The target is a Rieske 2Fe-2S domain-containing protein from Hyphomicrobiales, and its site is a patch made mostly of loops and strands.

Target sequence: MGIAAAPALAQGDAPNAEVASAPPQEGDYLVRASGDDQITPLTPEDITPNSAPLQAWPADSATQTVRNGSYLNLLVLTRWDPAVLSPEGQEYAAGGVVAQSAICTHEGCEVTGWVAESFWMECPCHLSRFDPRQNGAVMQGPAVRKLPALKLKLEEDKIVVAAAFDGRVGGG

Starting minibinder, 68 residues: GKSLSDLSPEEQRRQMERFEKNFREMLEHLRKAIEEDPDNETVRENYEQYKREYEEDKRFLKAAFAQQ

Predicted complex (target, then binder):
Amino acid sequence: MGIAAAPALAQGDAPNAEVASAPPQEGDYLVRASGDDQITPLTPEDITPNSAPLQAWPADSATQTVRNGSYLNLLVLTRWDPAVLSPEGQEYAAGGVVAQSAICTHEGCEVTGWVAESFWMECPCHLSRFDPRQNGAVMQGPAVRKLPALKLKLEEDKIVVAAAFDGRVGGG
Amino acid sequence: GKSLSDLSPEEQRRQMERFEKNFREMLEHLRKAIEEDPDNETVRENYEQYKREYEEDKRFLKAAFAQQ
């Protein structure tokens, strides 16, 4: 009786639905939320510095389950020379990369805008603006609470979540 | 949700103070980073960018509140 070859890596099935809906946690890697490759763990070199955010999902390392079962888990990643990050941003960064929630703290819209002249993220619903270099600080209302952020670390080349979100995700 | 201009004068003032604090803290941080590495053109460019945005935001917010 031969040993069957291991199946290809699987993602997202019924037994992992709870994992897919769980918030990001220490040890998660990150994957692109769009495009042709939404499986490969991200490294800092995958993120163009000083540019519009890359949207990403955390993924559970034990099961390789992408945590896209809750919209609240969507992330925006940006990359910087560490010297231009605030002290808090420097504490959170890995390889110059910082991660904040993609969900606006005003009323929960997805933060999809980018103001290239300022390097600020902008929510299209009411035009709140957030500075990724200040770890998601509000630069323009009506939002008043910063975007929650994830501390990151590097394991080999891979970006890995070092702690849960530092605040409640979503509007309100 | 409300836009910034729909807020009471007191809430508008609190938001302006909050935003100004964030600008001042970042400008202070970048100024120190310039002192630590004067040859880092990226830090200097970010400092100048934040100065411009700070002055423009002050003018914009002053004009927006004056339209109340």

Two binder helices lie across target residues D81 to P87, E117 to W120 and D131 to V144. Every structure and outcome here comes from computer prediction, not measurement. Each mutant is made from the template, the best binder so far.

Binder M26 rests on target S86 and Q134, while binder Q49 hydrogen-bonds to target R133 and the backbone of E117 and S118. May I ask whether M26->L/Q49->R is bad news for binding?

Yes, the prediction is very bad news, and no reliable pose emerges. Arginine may be repelled by target R133, or branched leucine may fit poorly, but their effects cannot be separated.

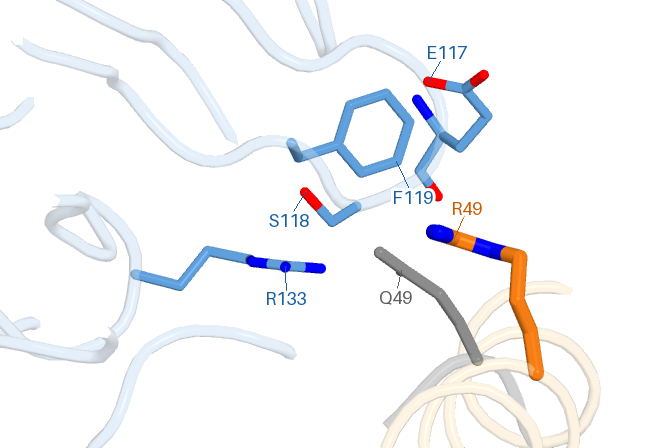
Q49->R overlaid on the template's pose near target E117, S118 and R133, with the old side chain gray, the new one orange and target residues blue. Each close-up shows one of several predicted models, with close polar atoms joined by dashes; the discussion ignores those that don't recur across predictions.

Binder F19 lies against target V138, Q140 and G141, and binder M26 against target S86 and Q134. Would F19->H/M26->E be a stronger or a weaker candidate?

Far weaker, the model suggests, with no convincing placement. Both mutations make greasy contact residues more polar, which probably makes them costlier to bury.

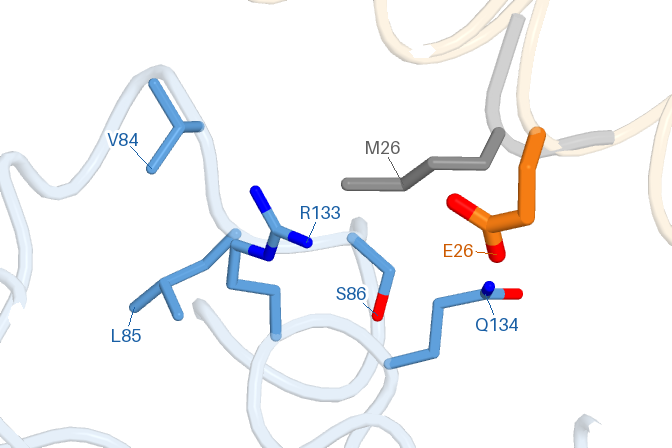
M26->E overlaid on the template's pose near target S86 and Q134.

Binder V43 touches target A83, and binder F19 covers the target stretch around Q140. How would you characterise the outcome of F19->P/V43->A?

Predicted binding is severely impaired, and the pose is uncertain. Proline lacks an amide hydrogen and may disrupt the first helix, though shortening V43 could also contribute.

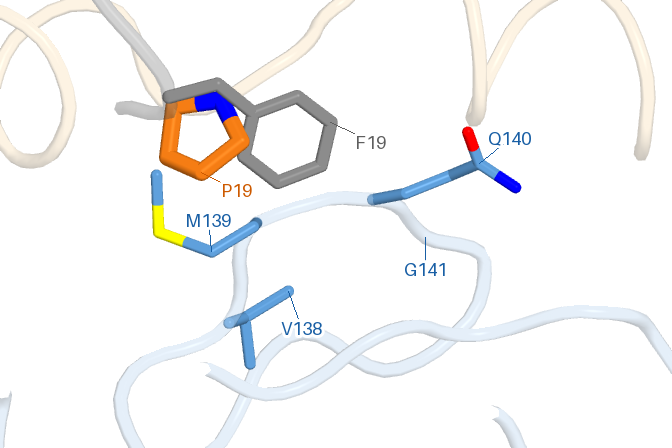
F19->P beside target V138 to G141.

Binder D57, on the second helix, only grazes target M139. Is D57->N an improvement over the template?

No, it is predicted to be on par and is not kept. The asparagine finds no lasting partner, suggesting that this charge matters little. New hydrogen bonds from binder H29 to the target A83 backbone and binder Y50 to target Q134 bring no evident benefit.

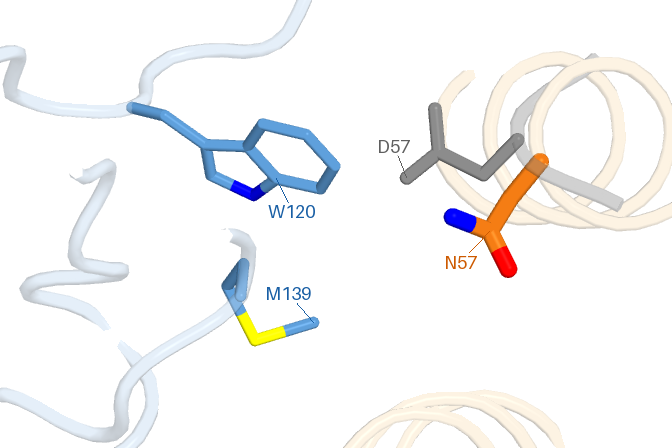
D57->N beside target W120 and M139.

Binder L30 sits on target V84, and binder F19 on target V138, Q140 and G141. Is F19->Y/L30->P a stronger binder than the template?

No, it is computed to be much weaker, without a trustworthy pose. Proline within the first helix is a likely cause, although tyrosine's added hydroxyl cannot be cleared of blame.

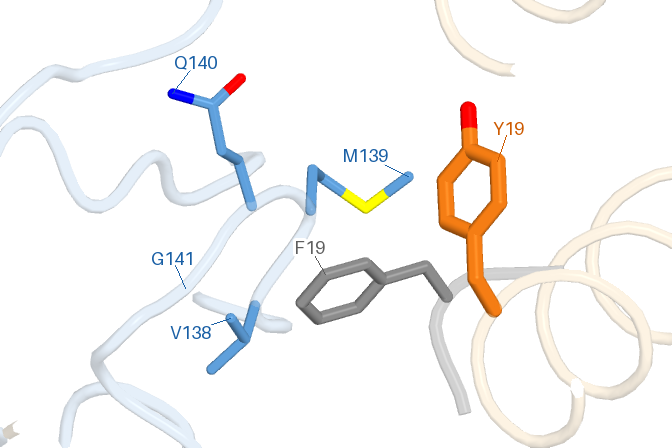
F19->Y overlaid on the template's pose near target V138 to G141.

Might I ask whether M26->S, changing only the methionine against target S86 and Q134, is bad news?

Yes, expected binding falls sharply, and the binder has no settled position. Small, polar serine probably cannot cover the surface that methionine reaches.

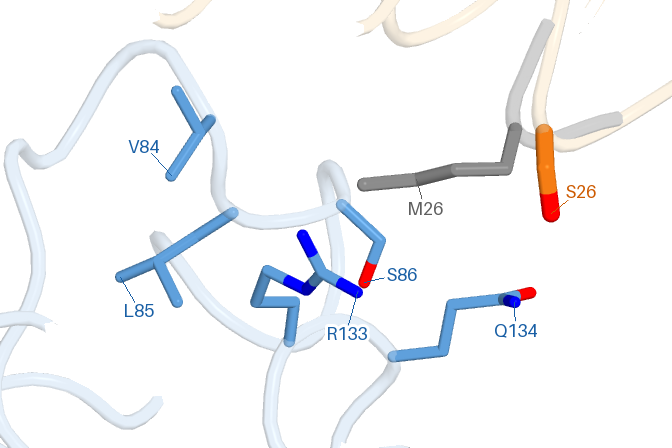
M26->S overlaid on the template's pose near target S86 and Q134.

Binder Q15, on the first helix, leans on target V144. Would Q15->N be a stronger or a weaker candidate?

Stronger, by prediction, and it becomes the template. The shorter amide merely brushes target P142 and V144, while binder L4 gains contact with target G141. Trimming the side chain may let the binder's nearby loop approach the target.

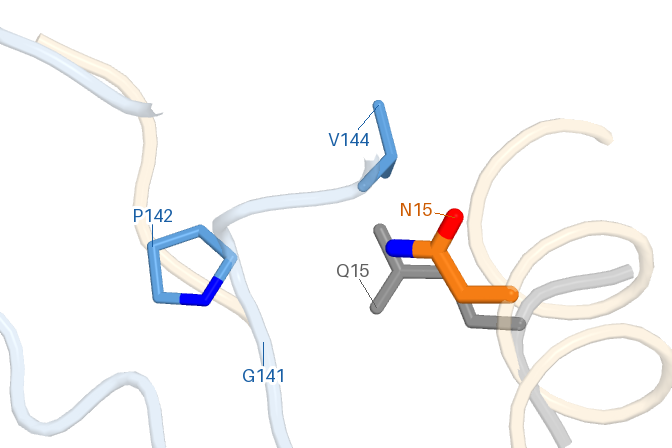
Q15->N beside target G141, P142 and V144.

Binder R18, a turn further along, lies against target V144. What is the binding outcome of R18->M?

Modelled binding is essentially unchanged, so the template stays. Methionine still meets target V144, though binder L4 leaves target G141. The valine contact seems to need arginine's hydrocarbon stem more than its charge.

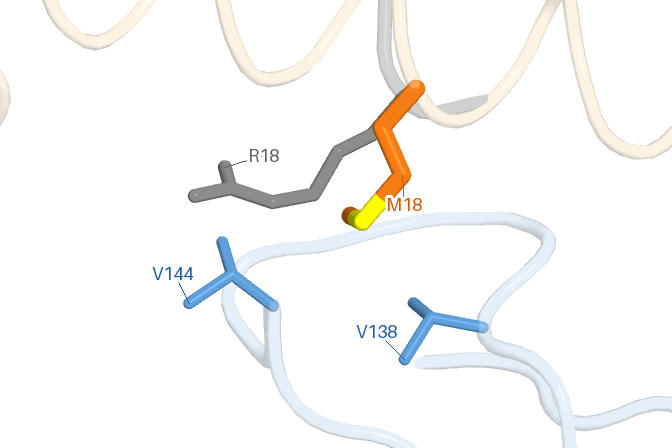
R18->M beside target V138 and V144.

Is L30->K, replacing the first-helix leucine that touches target V84, an improvement?

No, it is a large predicted step backward, with no dependable pose. Lysine probably brings an unwelcome charge beside the target's hydrophobic valine, and might also unsettle the binder's own packing.

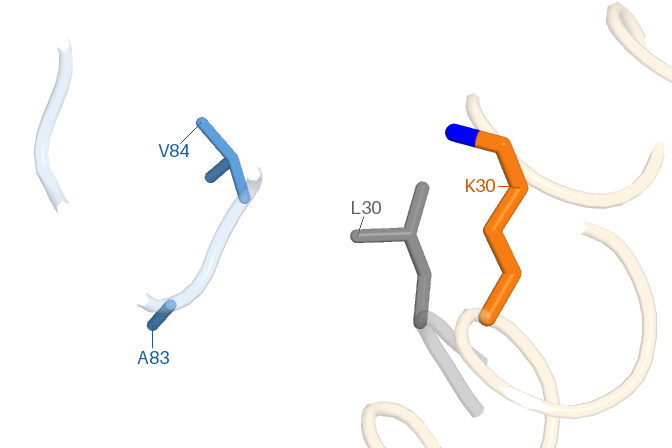
L30->K beside target A83 and V84.

M26->F puts a ring where methionine meets target S86 and Q134. Is this mutant stronger than the template?

No, it is predicted to be far weaker. The ring keeps both contacts and adds target V84 and R133, while binder L4 shifts toward target P142 and V144. However, binder Q49 and Y50 lose their hydrogen bonds to target R133. The rigid ring may crowd that arginine, costing more than the extra packing returns.

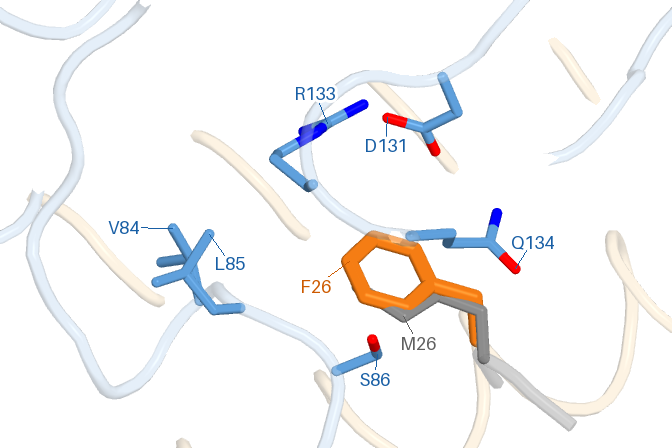
M26->F beside target V84, S86, R133 and Q134.

If you don't mind my asking, is M26->A, which shortens the side chain facing target S86 and Q134, bad news?

Yes, very bad in the model, which cannot place the binder reliably. Alanine is nonpolar and suits helices, so the likely loss is methionine's reach.

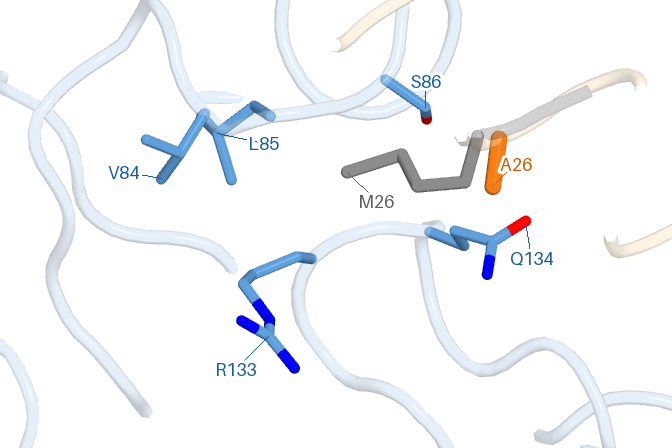
M26->A overlaid on the template's pose near target S86 and Q134.

Binder L7, in a loop, has no regular target partner, while binder E53 lies on target S118 and W120. Would L7->Y/E53->L be a stronger or a weaker candidate?

Stronger, it seems from the prediction, and both mutations enter the template. Tyrosine rests on target P142 and hydrogen-bonds to its backbone, while leucine keeps glutamate's partners. A new loop anchor could help, as could a greasier neighbour for tryptophan, but neither is tested alone.

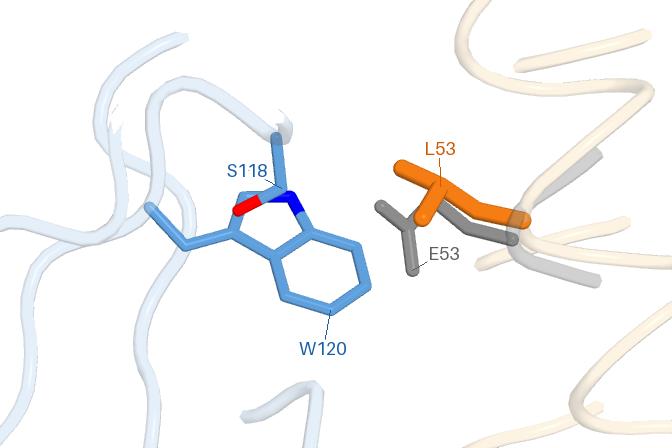
E53->L beside target S118 and W120.

Binder L61, late in the second helix, makes no consistent target contact. How would you describe the outcome of L61->F?

Computed binding is about the same, and the mutation is dropped. Phenylalanine also finds no partner, presumably lying too far from the site.

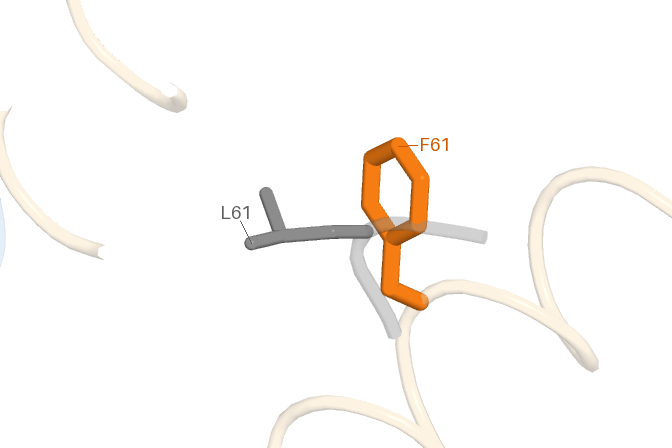
L61->F, with no target residue close enough to draw.

Binder L4 now sits on target P142, and binder A33 skims target A83. Is L4->F/A33->T an improvement?

No, the model puts it level with the template, which stays. Both new side chains only brush those partners. Hydrogen bonds from binder H29 to the target A83 backbone and binder N40 to target D81 disappear, suggesting that they are dispensable.

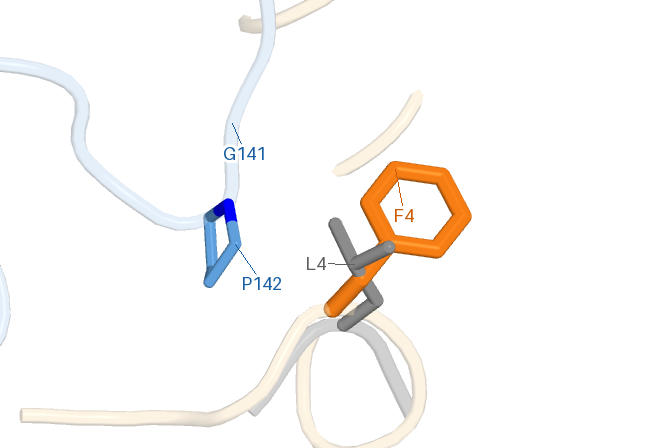
L4->F beside target G141 and P142.

Binder F19 spans target V138 to G141, while binder N46 touches target V84 and hydrogen-bonds to target R133. Is F19->V/N46->A stronger than the template?

Yes, it is predicted to be stronger, and both mutations are kept. Valine retains only target M139, and alanine only target V84. Some contacts elsewhere vanish, but binder R18, T42 and Y50 gain packing against target V144, D81 and D131, respectively. Smaller side chains may let the helices seat better, though neither mutation can take sole credit.

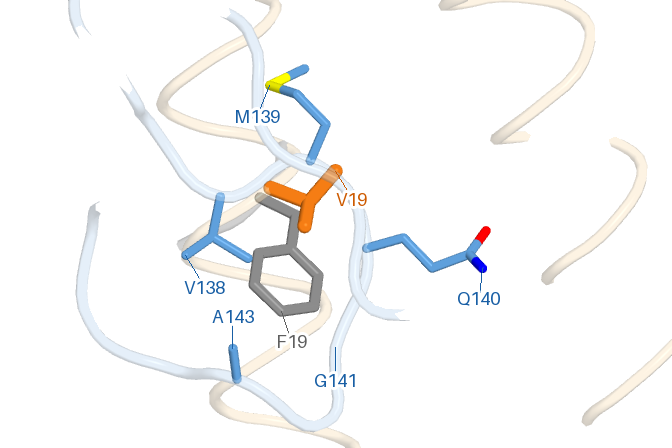
F19->V beside target V138 to G141 and A143.

Binder F23 nestles against target W120 and M139, and binder loop residue N40 hardly reaches target A83. May I ask whether F23->Y/N40->Y is bad news?

No, the prediction is neither good nor bad, and the template stands. Binder Y23 keeps both partners, while binder Y40 contacts target A83 and hydrogen-bonds to target D81. The contacts do not explain the lack of gain.

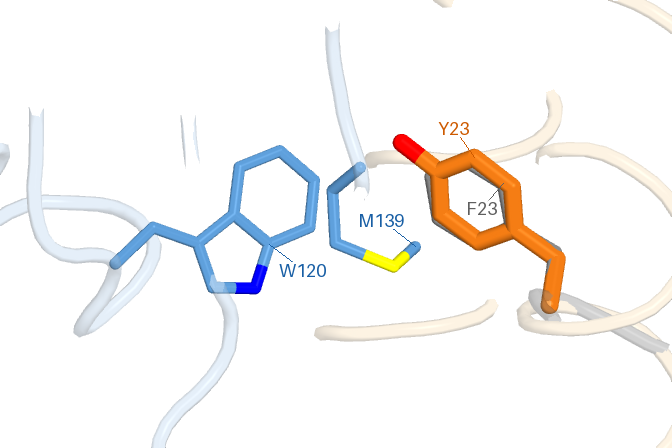
F23->Y beside target W120 and M139.

Which design comes out best?

It carries L7->Y/Q15->N/F19->V/N46->A/E53->L, has a confidently modelled interface and is predicted to bind far better than the start.

Final sequence: GKSLSDYSPEEQRRNMERVEKNFREMLEHLRKAIEEDPDNETVREAYEQYKRLYEEDKRFLKAAFAQQ

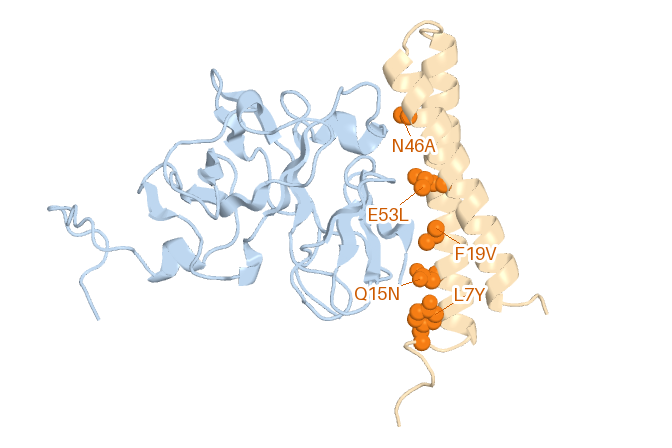
The final complex, with the target pale blue, the binder pale orange and side chains that differ from the start as orange spheres.

What does this target want from a binder?

The predictions favor long, flexible methionine at binder position 26, against target S86 and Q134. They favor hydrophobic cover for target W120 and M139, supplied by binder V19, F23 and L53. Polar side chains complete the interface: binder N22 and H29 hydrogen-bond to the target backbone at V138 and L85, while binder Q49 and Y50 hold target R133, with Y50 also bonding to target D131.

The shorter asparagine is favored at binder position 15. Binder Y7 with L53, and V19 with A46, are supported only as pairs. The predictions argue against shrinking binder M26 or making it aromatic, against lysine at position 30, and probably against proline within the first helix. Extra contacts alone do not promise better modelled binding, especially when hydrogen bonds from binder Q49 and Y50 to target R133 are the price.